User: Here are a target and a nanobody.

Target, a DUF3850 domain-containing protein from Bacillota: MISVKGDDFKMAEHTRHKLKIKEDFANAIITGDKNFEIRKNDRGFQRGDLIEFVVVDDKGVAHHHEIDEYIYKINYVMNGYGLKNGYVVFGIEDVFK

Starting nanobody: QVQLQESGGGLVQPGGSLRLSCAASGRTDNARFVSWFRQAPGKEREFVATANWKTGRAFYADSVQGRFTVSRDNAKNTVYLQMNSLKPEDTAVYYCAITVKSKYEYAKEYWGQGTQVTVSS

Folding the sequences together gives this model.
């Protein structure tokens, strides 16, 4: 049973988001070429939140990937500047460094 | 399919140390991360530490950095939280959680029931 009580005991500082990602984007994150995500802000992404990625194929089936070993922290969030309403871009950094 | 039980909590004076244990039973061969959280009465749950299950690399909340260390016993499915230089503000129920990867769900989490740590004179 999840030990954190729902409405009475919310996380104070961080939400840990579990996000699906395609393999080529995950590869770019691992190499360091990509350090951001563009997402519909349906989860309330905030600076300080944590990200765990799950690589999925075109059918949405999860696969093993090196990124399974990483957790990222959101270090910057912005909207506007040509982004569709309701979308954000956020920067990420490896919490294990 | 994974059950977690914390132990090792207790009453300790400021500046003291405690080591918490998180014993895992069931299937842990697909474990990705193990985390420690804490919750004081009337407060929201607070992140404490996370370690990669396989490599042991860990990161910590700023409030505990340098004082707390996560480790795992390779021969036992047990994770430890070594808490040094304890302060009254560390008083809380401490929970461990494990994130597993399975053929059905990549981000499933299992939680223990908690162990009380009280730091006071």
């Amino acid at each position: 049973m999840i030990s954190v009580k729902g409405d009475d005991f919310k996380m104070a500082e961080h939400t840990r988001h579990k996000l699906k990602i395609k393999e080529d984007f995950a590869n770019a994150i691992i190499t360091g070429d990509k350090n951001f995500e563009i997402r519909k802000n349906d989860r309330g992404f905030q600076r300080g939140d944590l990200i765990e990625f799950v690589v999925v194929d075109d059918k949405g089936v999860a696969h093993h990937h090196e990124i399974d070993e990483y957790i990222y922290k959101i270090n910057y969030v912005m909207n506007g500047y040509g982004l569709k309403n309701g979308y954000v871009v956020f920067g990420i950094e490896d919490v294990f460094k | 399919q994974v059950q977690l039980q914390e132990s090792g909590g207790g009453l300790v004076q400021p500046g003291g140390s405690l080591r918490l244990s998180c014993a895992a039973s069931g299937r842990t061969d697909n474990a990705r991360f193990v985390s420690w959280f804490r919750q004081a009465p009337g407060k929201e749950r607070e992140f404490v530490a996370t370690a990669n299950w396989k490599t042991g690399r860990a990161f910590y909340a700023d409030s505990v950095q340098g004082r707390f260390t996560v480790s795992r016993d390779n021969a036992k499915n047990t994770v430890y939280l070594q808490m040094n230089s304890l302060k009254p503000e560390d008083t809380a129920v401490y929970y461990c959680a494990i994130t597993v990867k399975s053929k059905y769900e990549y981000a499933k989490e299992y939680w223990g029931q908690g162990t009380q740590v009280t730091v006071s004179s």

What is the site like?

Reply: The target's strands present charged Arg16, Lys18 and Glu52, along with hydrophobic Leu50, Val54 and Val56. Its loops contribute Phe9, the stretch from Gly60 to His64, Ile71 and the tail from Val95 to Lys97, while a helix carries Asp68 and Glu69. Numbering is sequential along each chain, with no antibody scheme.

All structures and outcomes here come from computational prediction, and none is measured. The starting nanobody, the initial running best, has no reliably predicted pose.

User: What does Asn52→Tyr do in the binder's CDR2?

Reply: Predicted binding is reduced, so the start remains the running best. Neither version is placed with confidence, which leaves no contacts to explain the drop.

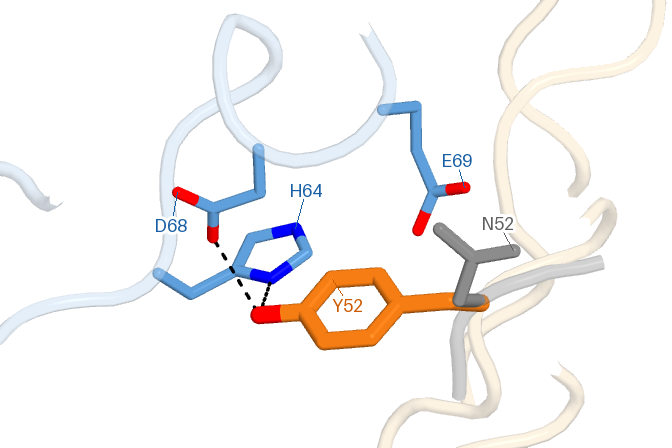
Asn52→Tyr with target His64, Asp68 and Glu69, the old binder overlaid on the new pose, with the old side chain gray, the new orange and the target's residues blue. These views use one predicted model apiece and draw its polar contacts as dashes; the discussion ignores those that don't recur across predictions.

User: And Asn52→Ser/Lys101→Leu?

Reply: This variant scores far above the start and becomes the running best. A credible pose appears, with Leu101 in CDR3 resting against target Val54, Ala62 and His64, while binder Ser52 only grazes target Glu69 and Phe96. Leucine plausibly suits that largely nonpolar patch better than charged lysine, though neither edit is isolated.

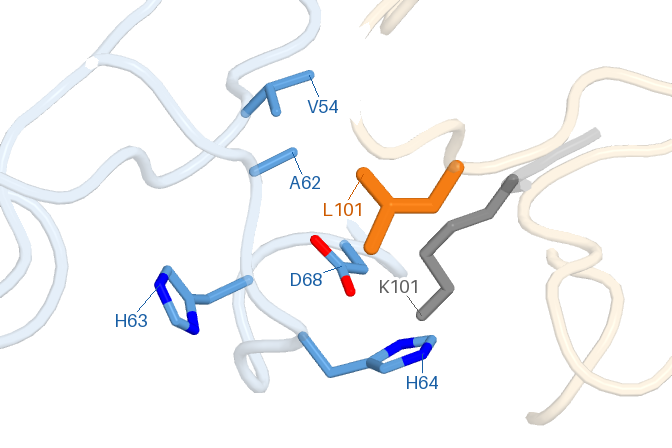
Lys101→Leu with target Val54, Ala62, His63 and His64.

User: What about Thr50→Ala/Phe59→Leu/Glu109→Asp?

Reply: Predicted binding is improved, and all three edits carry forward. In CDR2, Ala50 gives up threonine's hydrogen bond to target Arg16, and Leu59 keeps contact with target Ile71 and Phe96 but not Leu50 or Val95. In CDR3, Asp109 preserves the salt bridge to target Lys18 and adds packing against target Phe9.

Elsewhere some packing is lost, but binder Arg32 gains a salt bridge to target Glu52, binder Ser35 bonds to target Arg16, and binder Arg57 meets target Lys97. The smaller side chains may together let the surfaces settle differently.

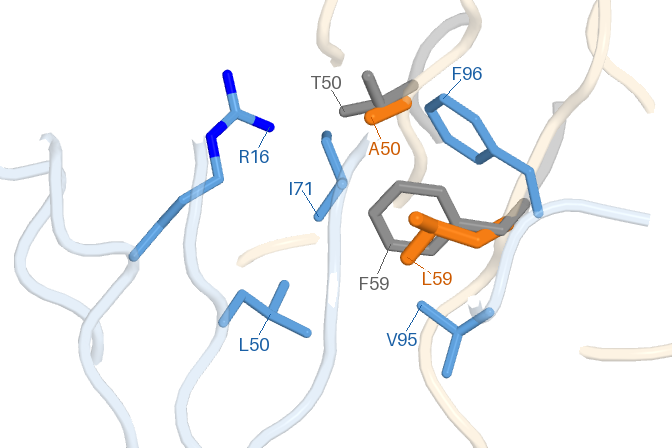
Phe59→Leu and Thr50→Ala with target Arg16, Leu50, Ile71, Val95 and Phe96.

User: How does Arg32→Lys/Leu59→Ala fare?

Reply: It is a much poorer predicted binder and is dropped. In CDR1, Lys32 still pairs with target Glu52, and trades arginine's hydrogen bond to the target Asp68 backbone for a salt bridge with that residue. Binder Ala59 touches target Val95 instead of Ile71, and the backbone hydrogen bond between binder Ala58 and target Lys97 disappears. A looser hold on the target's tail may contribute, but either edit could be responsible.

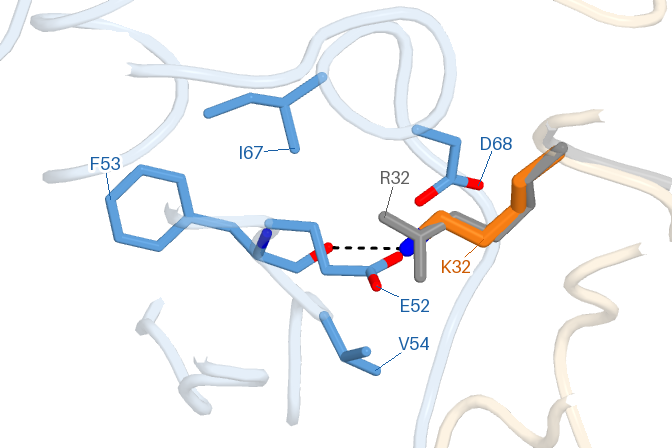
Arg32→Lys with target Glu52, Phe53 and Asp68.

User: What happens with Arg32→Ser/Leu101→Tyr?

Reply: It scores far below the running best. No dependable pose remains. Serine is probably too short to replace binder Arg32's links to target Glu52, Phe53 and Asp68, although tyrosine, replacing a leucine beside target His64, may also play a part.

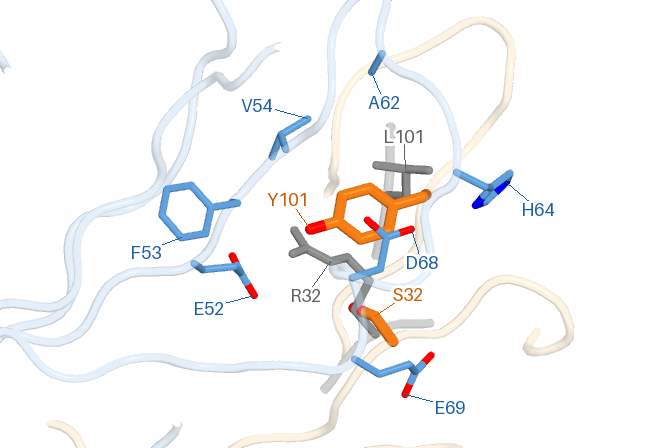
Arg32→Ser and Leu101→Tyr with target Glu52, Phe53, His64 and Asp68.

User: And Arg32→Phe/Lys103→Trp?

Reply: Predicted binding is sharply reduced. The nanobody's placement becomes uncertain. Phenylalanine offers neither the charge nor the hydrogen bond donors that binder Arg32 uses. In CDR3, Lys103 lies against target Val61 and pairs backbone to backbone with target Ala62, an arrangement that bulky tryptophan might disturb.

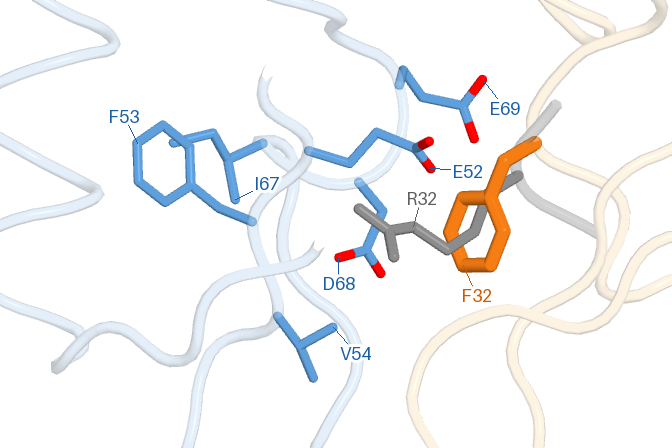
Arg32→Phe with target Glu52, Phe53 and Asp68.

User: What does Phe33→Leu/Leu59→Phe/Lys103→His give?

Reply: It underperforms badly in silico, with no trustworthy pose. In the running best, Phe33 of CDR1 spans target Glu52, Glu69, Tyr70, Ile71 and Phe96, a surface leucine may cover poorly. Binder Phe59 is compatible with a pose in an earlier design, so suspicion leans toward the other two edits without settling on either.

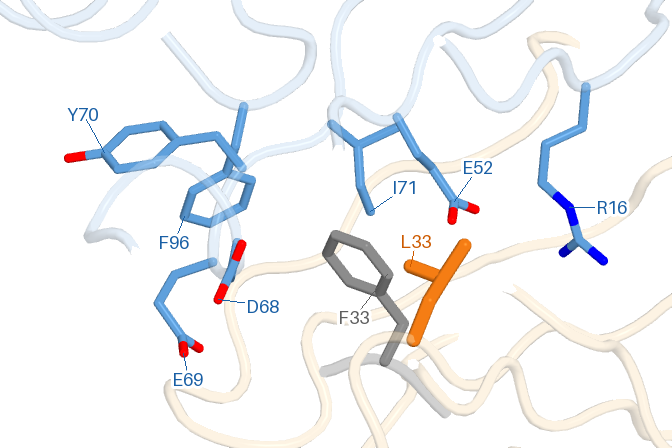
Phe33→Leu with target Glu52, Glu69, Tyr70, Ile71 and Phe96.

User: What about Leu59→Trp alone?

Reply: This edit is expected to reduce affinity greatly. Binder Leu59 sits against target Ile71 and Phe96, whereas the tryptophan variant cannot be placed reliably. Both side chains are hydrophobic, so the size or shape of the double ring is the likely problem.

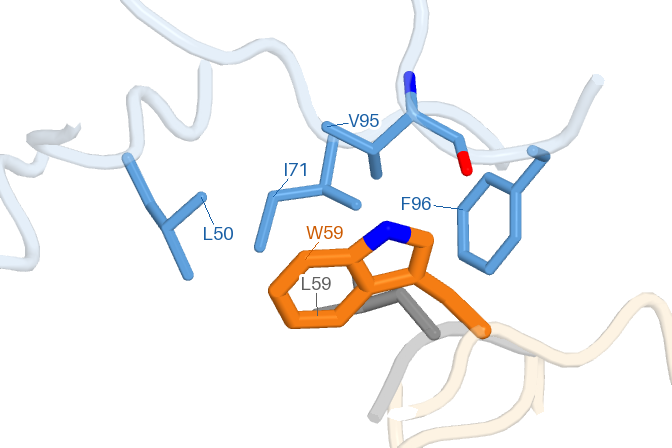
Leu59→Trp with target Leu50, Ile71, Val95 and Phe96.

User: And Ser35→Gln in CDR1?

Reply: The variant falls far below the running best. Glutamine keeps serine's hydrogen bond to target Arg16, and binder Asp109 gains a salt bridge to that arginine. However, binder Arg57 and Ala58 both lose their contacts with target Lys97. The longer side chain may be accommodated at the expense of the grip on the tail.

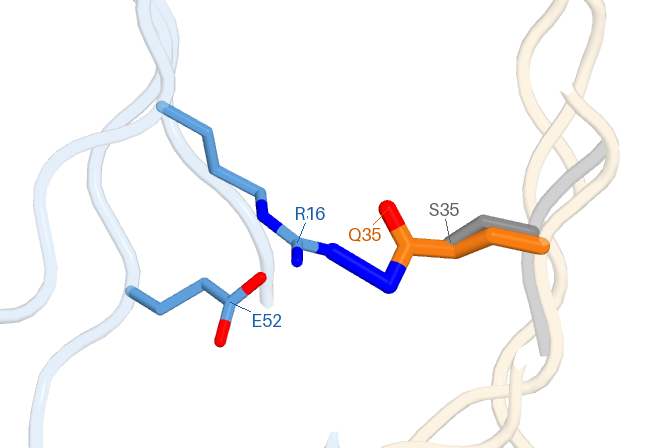
Ser35→Gln with target Arg16 and Glu52.

User: How does Thr99→Glu in CDR3 compare?

Reply: It is a far poorer predicted binder, and its pose is unresolved. Binder Thr99 only brushes target Phe9, Arg16 and Glu52. Glutamate could in principle pair with the arginine, but it may crowd this spot or be repelled by target Glu52.

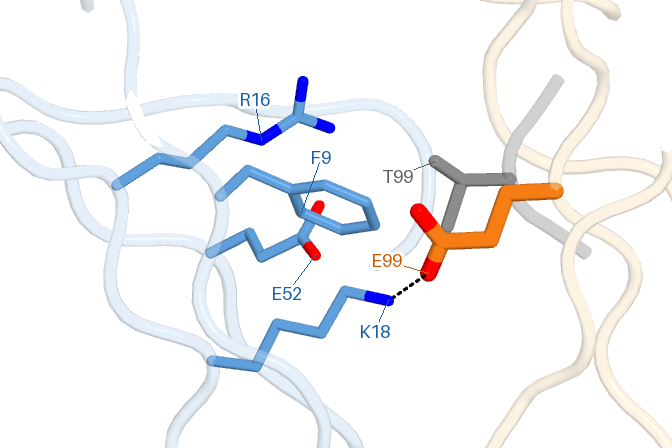
Thr99→Glu with target Phe9, Arg16, Lys18 and Glu52.

User: And Thr99→Val?

Reply: Predicted binding is greatly reduced here too, again without a credible pose. Valine is about threonine's size, so bulk cannot explain both results. The hydroxyl may help shape CDR3, but the faint target contacts do not account for the loss.

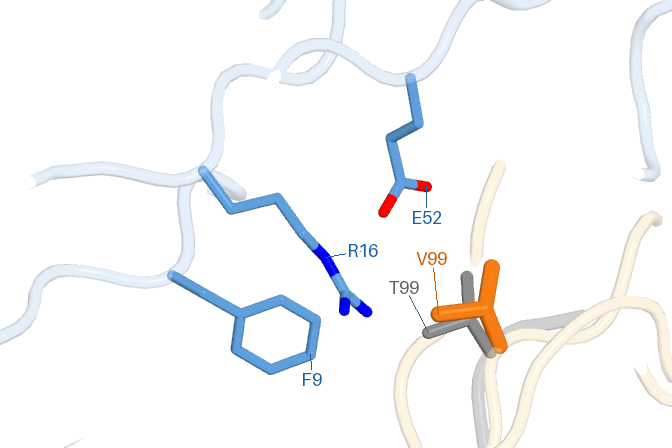
Thr99→Val, overlaid on the earlier design's pose, with target Phe9, Arg16 and Glu52.

User: What comes of Asn30→Leu/Lys54→Val/Asp109→Ile?

Reply: It scores far below the running best and has no reliable placement. The edits replace binder Asn30, which hydrogen bonds to target His64, binder Lys54, which contacts target Glu69, and binder Asp109, which pairs with target Lys18. Losing polar partnerships is a plausible cause, though each edit's share is unknown.

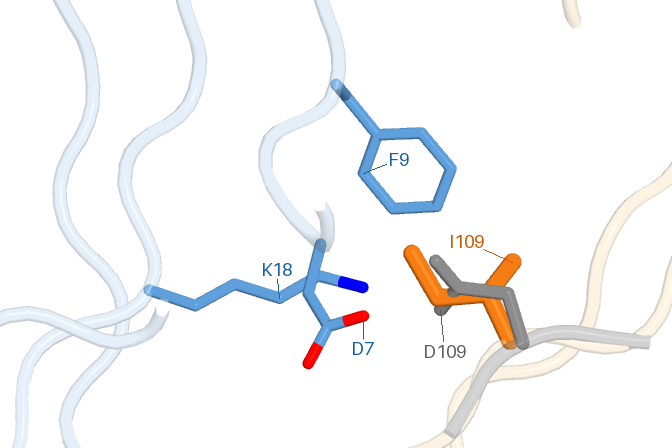
Asp109→Ile, overlaid on the earlier design's pose, with target Asp7, Phe9 and Lys18.

User: What about Leu59→Tyr/Leu101→Thr/Ser102→Leu?

Reply: This variant underperforms in silico by a wide margin. Binder Tyr59 contacts target Val95 instead of Ile71, and neighbouring Ala58 loses its backbone bond to target Lys97. Binder Thr101 gives up leucine's packing against target His64, while position 102 only skims target Ala62 either way. Weaker contact at both the tail and the histidine loop could explain the result.

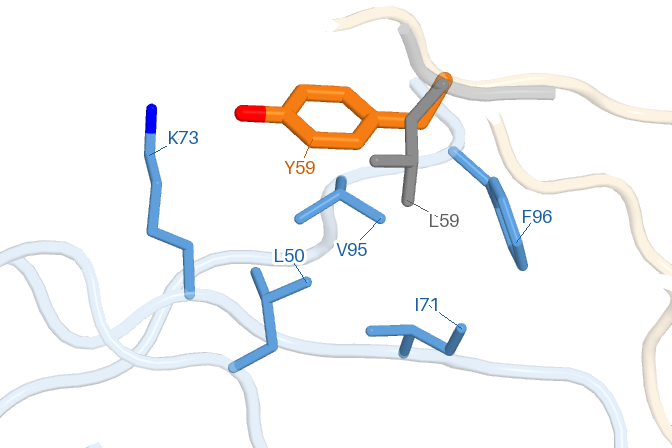
Leu59→Tyr with target Ile71, Val95 and Phe96.

User: And Leu101→Phe?

Reply: It outperforms the running best in silico and takes its place. Leucine by this stage packs only against target His64, whereas phenylalanine lies along target Ala62, His63 and His64. The broad, flat ring seems to cover this loop better, outweighing a lost contact between binder Ala107 and target Lys18.

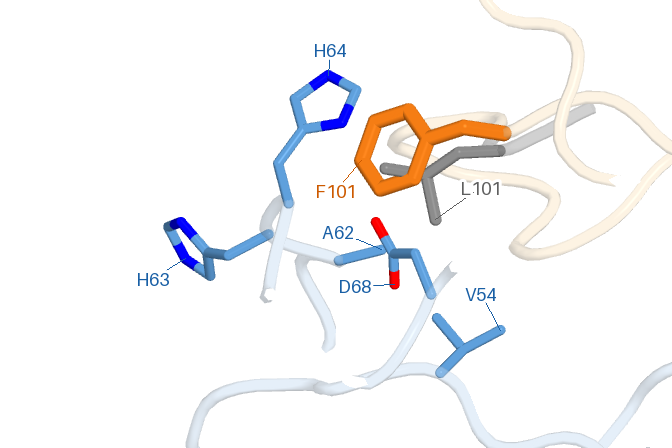
Leu101→Phe with target Val54, Ala62, His63 and His64.

User: What does Ser35→Gln/Ala50→Thr do on that background?

Reply: Predicted binding is reduced, and neither edit is kept. Both new side chains hydrogen bond to target Arg16, and binder Thr50 packs against target Ile71. Yet binder Leu59 loses target Ile71, binder Ala58 its bond to target Lys97, and binder Tyr106 its packing against target Gly60. The local gains apparently cost more elsewhere.

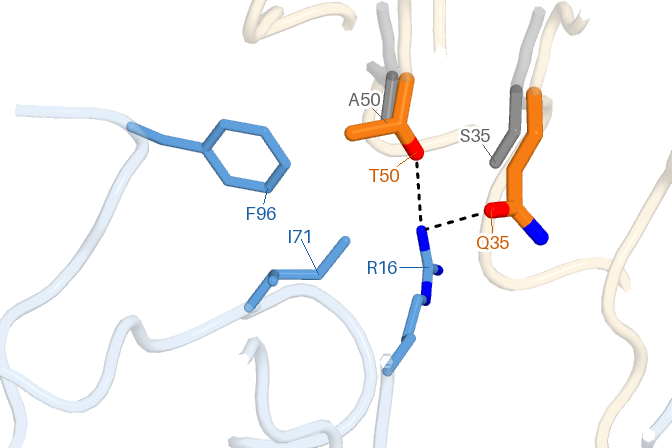
Ala50→Thr and Ser35→Gln with target Arg16, Ile71 and Phe96.

User: And Ser35→Gln alone, now that Phe101 is present?

Reply: It scores below the running best. Binder Gln35 bonds to both target Arg16 and Glu52, and the binder gains contacts with target Phe9, Lys10 and Lys18. But binder Arg32 loses its salt bridge to target Glu52, and binder Tyr106 its packing against target Gly60. Here glutamine may compete with the binder's own arginine, another way its extra length could unsettle the interface.

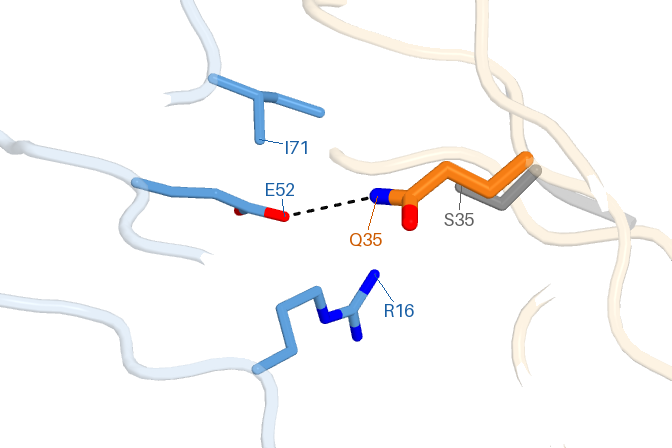
Ser35→Gln with target Arg16, Glu52 and Ile71.

User: How about Ser35→Gln/Thr99→Glu?

Reply: The pair is expected to reduce affinity strongly and is not kept. Binder Glu99 forms a salt bridge with target Arg16, while binder Gln35 meets target Phe9 instead of that arginine, and the pose shifts. Binder Arg32 ends up near the like charge of target Arg16, losing its bond to target Phe53 and its packing against target Asp68. Binder Phe33 also leaves target Glu52. The new salt bridge seems poor compensation for disrupting CDR1.

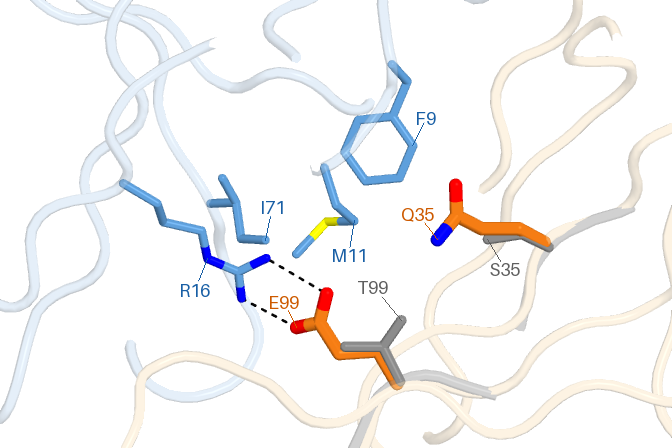
Thr99→Glu and Ser35→Gln with target Phe9, Met11, Arg16 and Ile71, the old binder overlaid on the new pose.

User: Which design comes out best overall?

Reply: The one carrying Thr50→Ala/Asn52→Ser/Phe59→Leu/Lys101→Phe/Glu109→Asp. It scores far above the start and has a confidently predicted interface.

Final nanobody: QVQLQESGGGLVQPGGSLRLSCAASGRTDNARFVSWFRQAPGKEREFVAAASWKTGRALYADSVQGRFTVSRDNAKNTVYLQMNSLKPEDTAVYYCAITVFSKYEYAKDYWGQGTQVTVSS

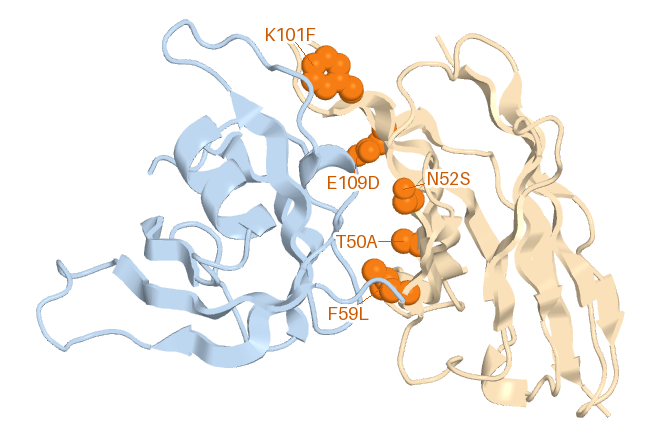
The whole final complex, with the target pale blue, the binder pale orange and side chains that differ from the start as orange spheres.

User: What does this target want from a binder?

Reply: In CDR1, the predictions favor Arg32, reaching target Glu52 and the backbone of target Phe53 and Asp68, beside aromatic Phe33 over target Ile71 and Phe96. Small, polar Ser35 suits target Arg16.

In CDR2, they favor small residues at 50 and 52, with Ser52 bonding to target Glu69, and a medium-sized hydrophobic Leu59. Binder Arg57 pairs with target Asp94, and the Ala58 backbone holds target Lys97, a bond that several poorer variants lose.

In CDR3, they favor Thr99, Phe101 along target Ala62 to His64, and acidic Asp109 opposite target Lys18. Binder Lys103, Tyr104 and Tyr106 cover the region around target Val61. Framework aromatics also take part, Phe37 and Trp111 against target Phe9 and Phe47 against target Met11 and Leu50, though no variant tests them.

Single edits to the binder argue against Tyr52, Trp59, Gln35, and either Glu99 or Val99. Combined edits warn, less specifically, against replacing Arg32 or Phe33 and against making polar contacts hydrophobic. Overall, the predictions favor added contact that leaves the hold on target Glu52 and the tail intact.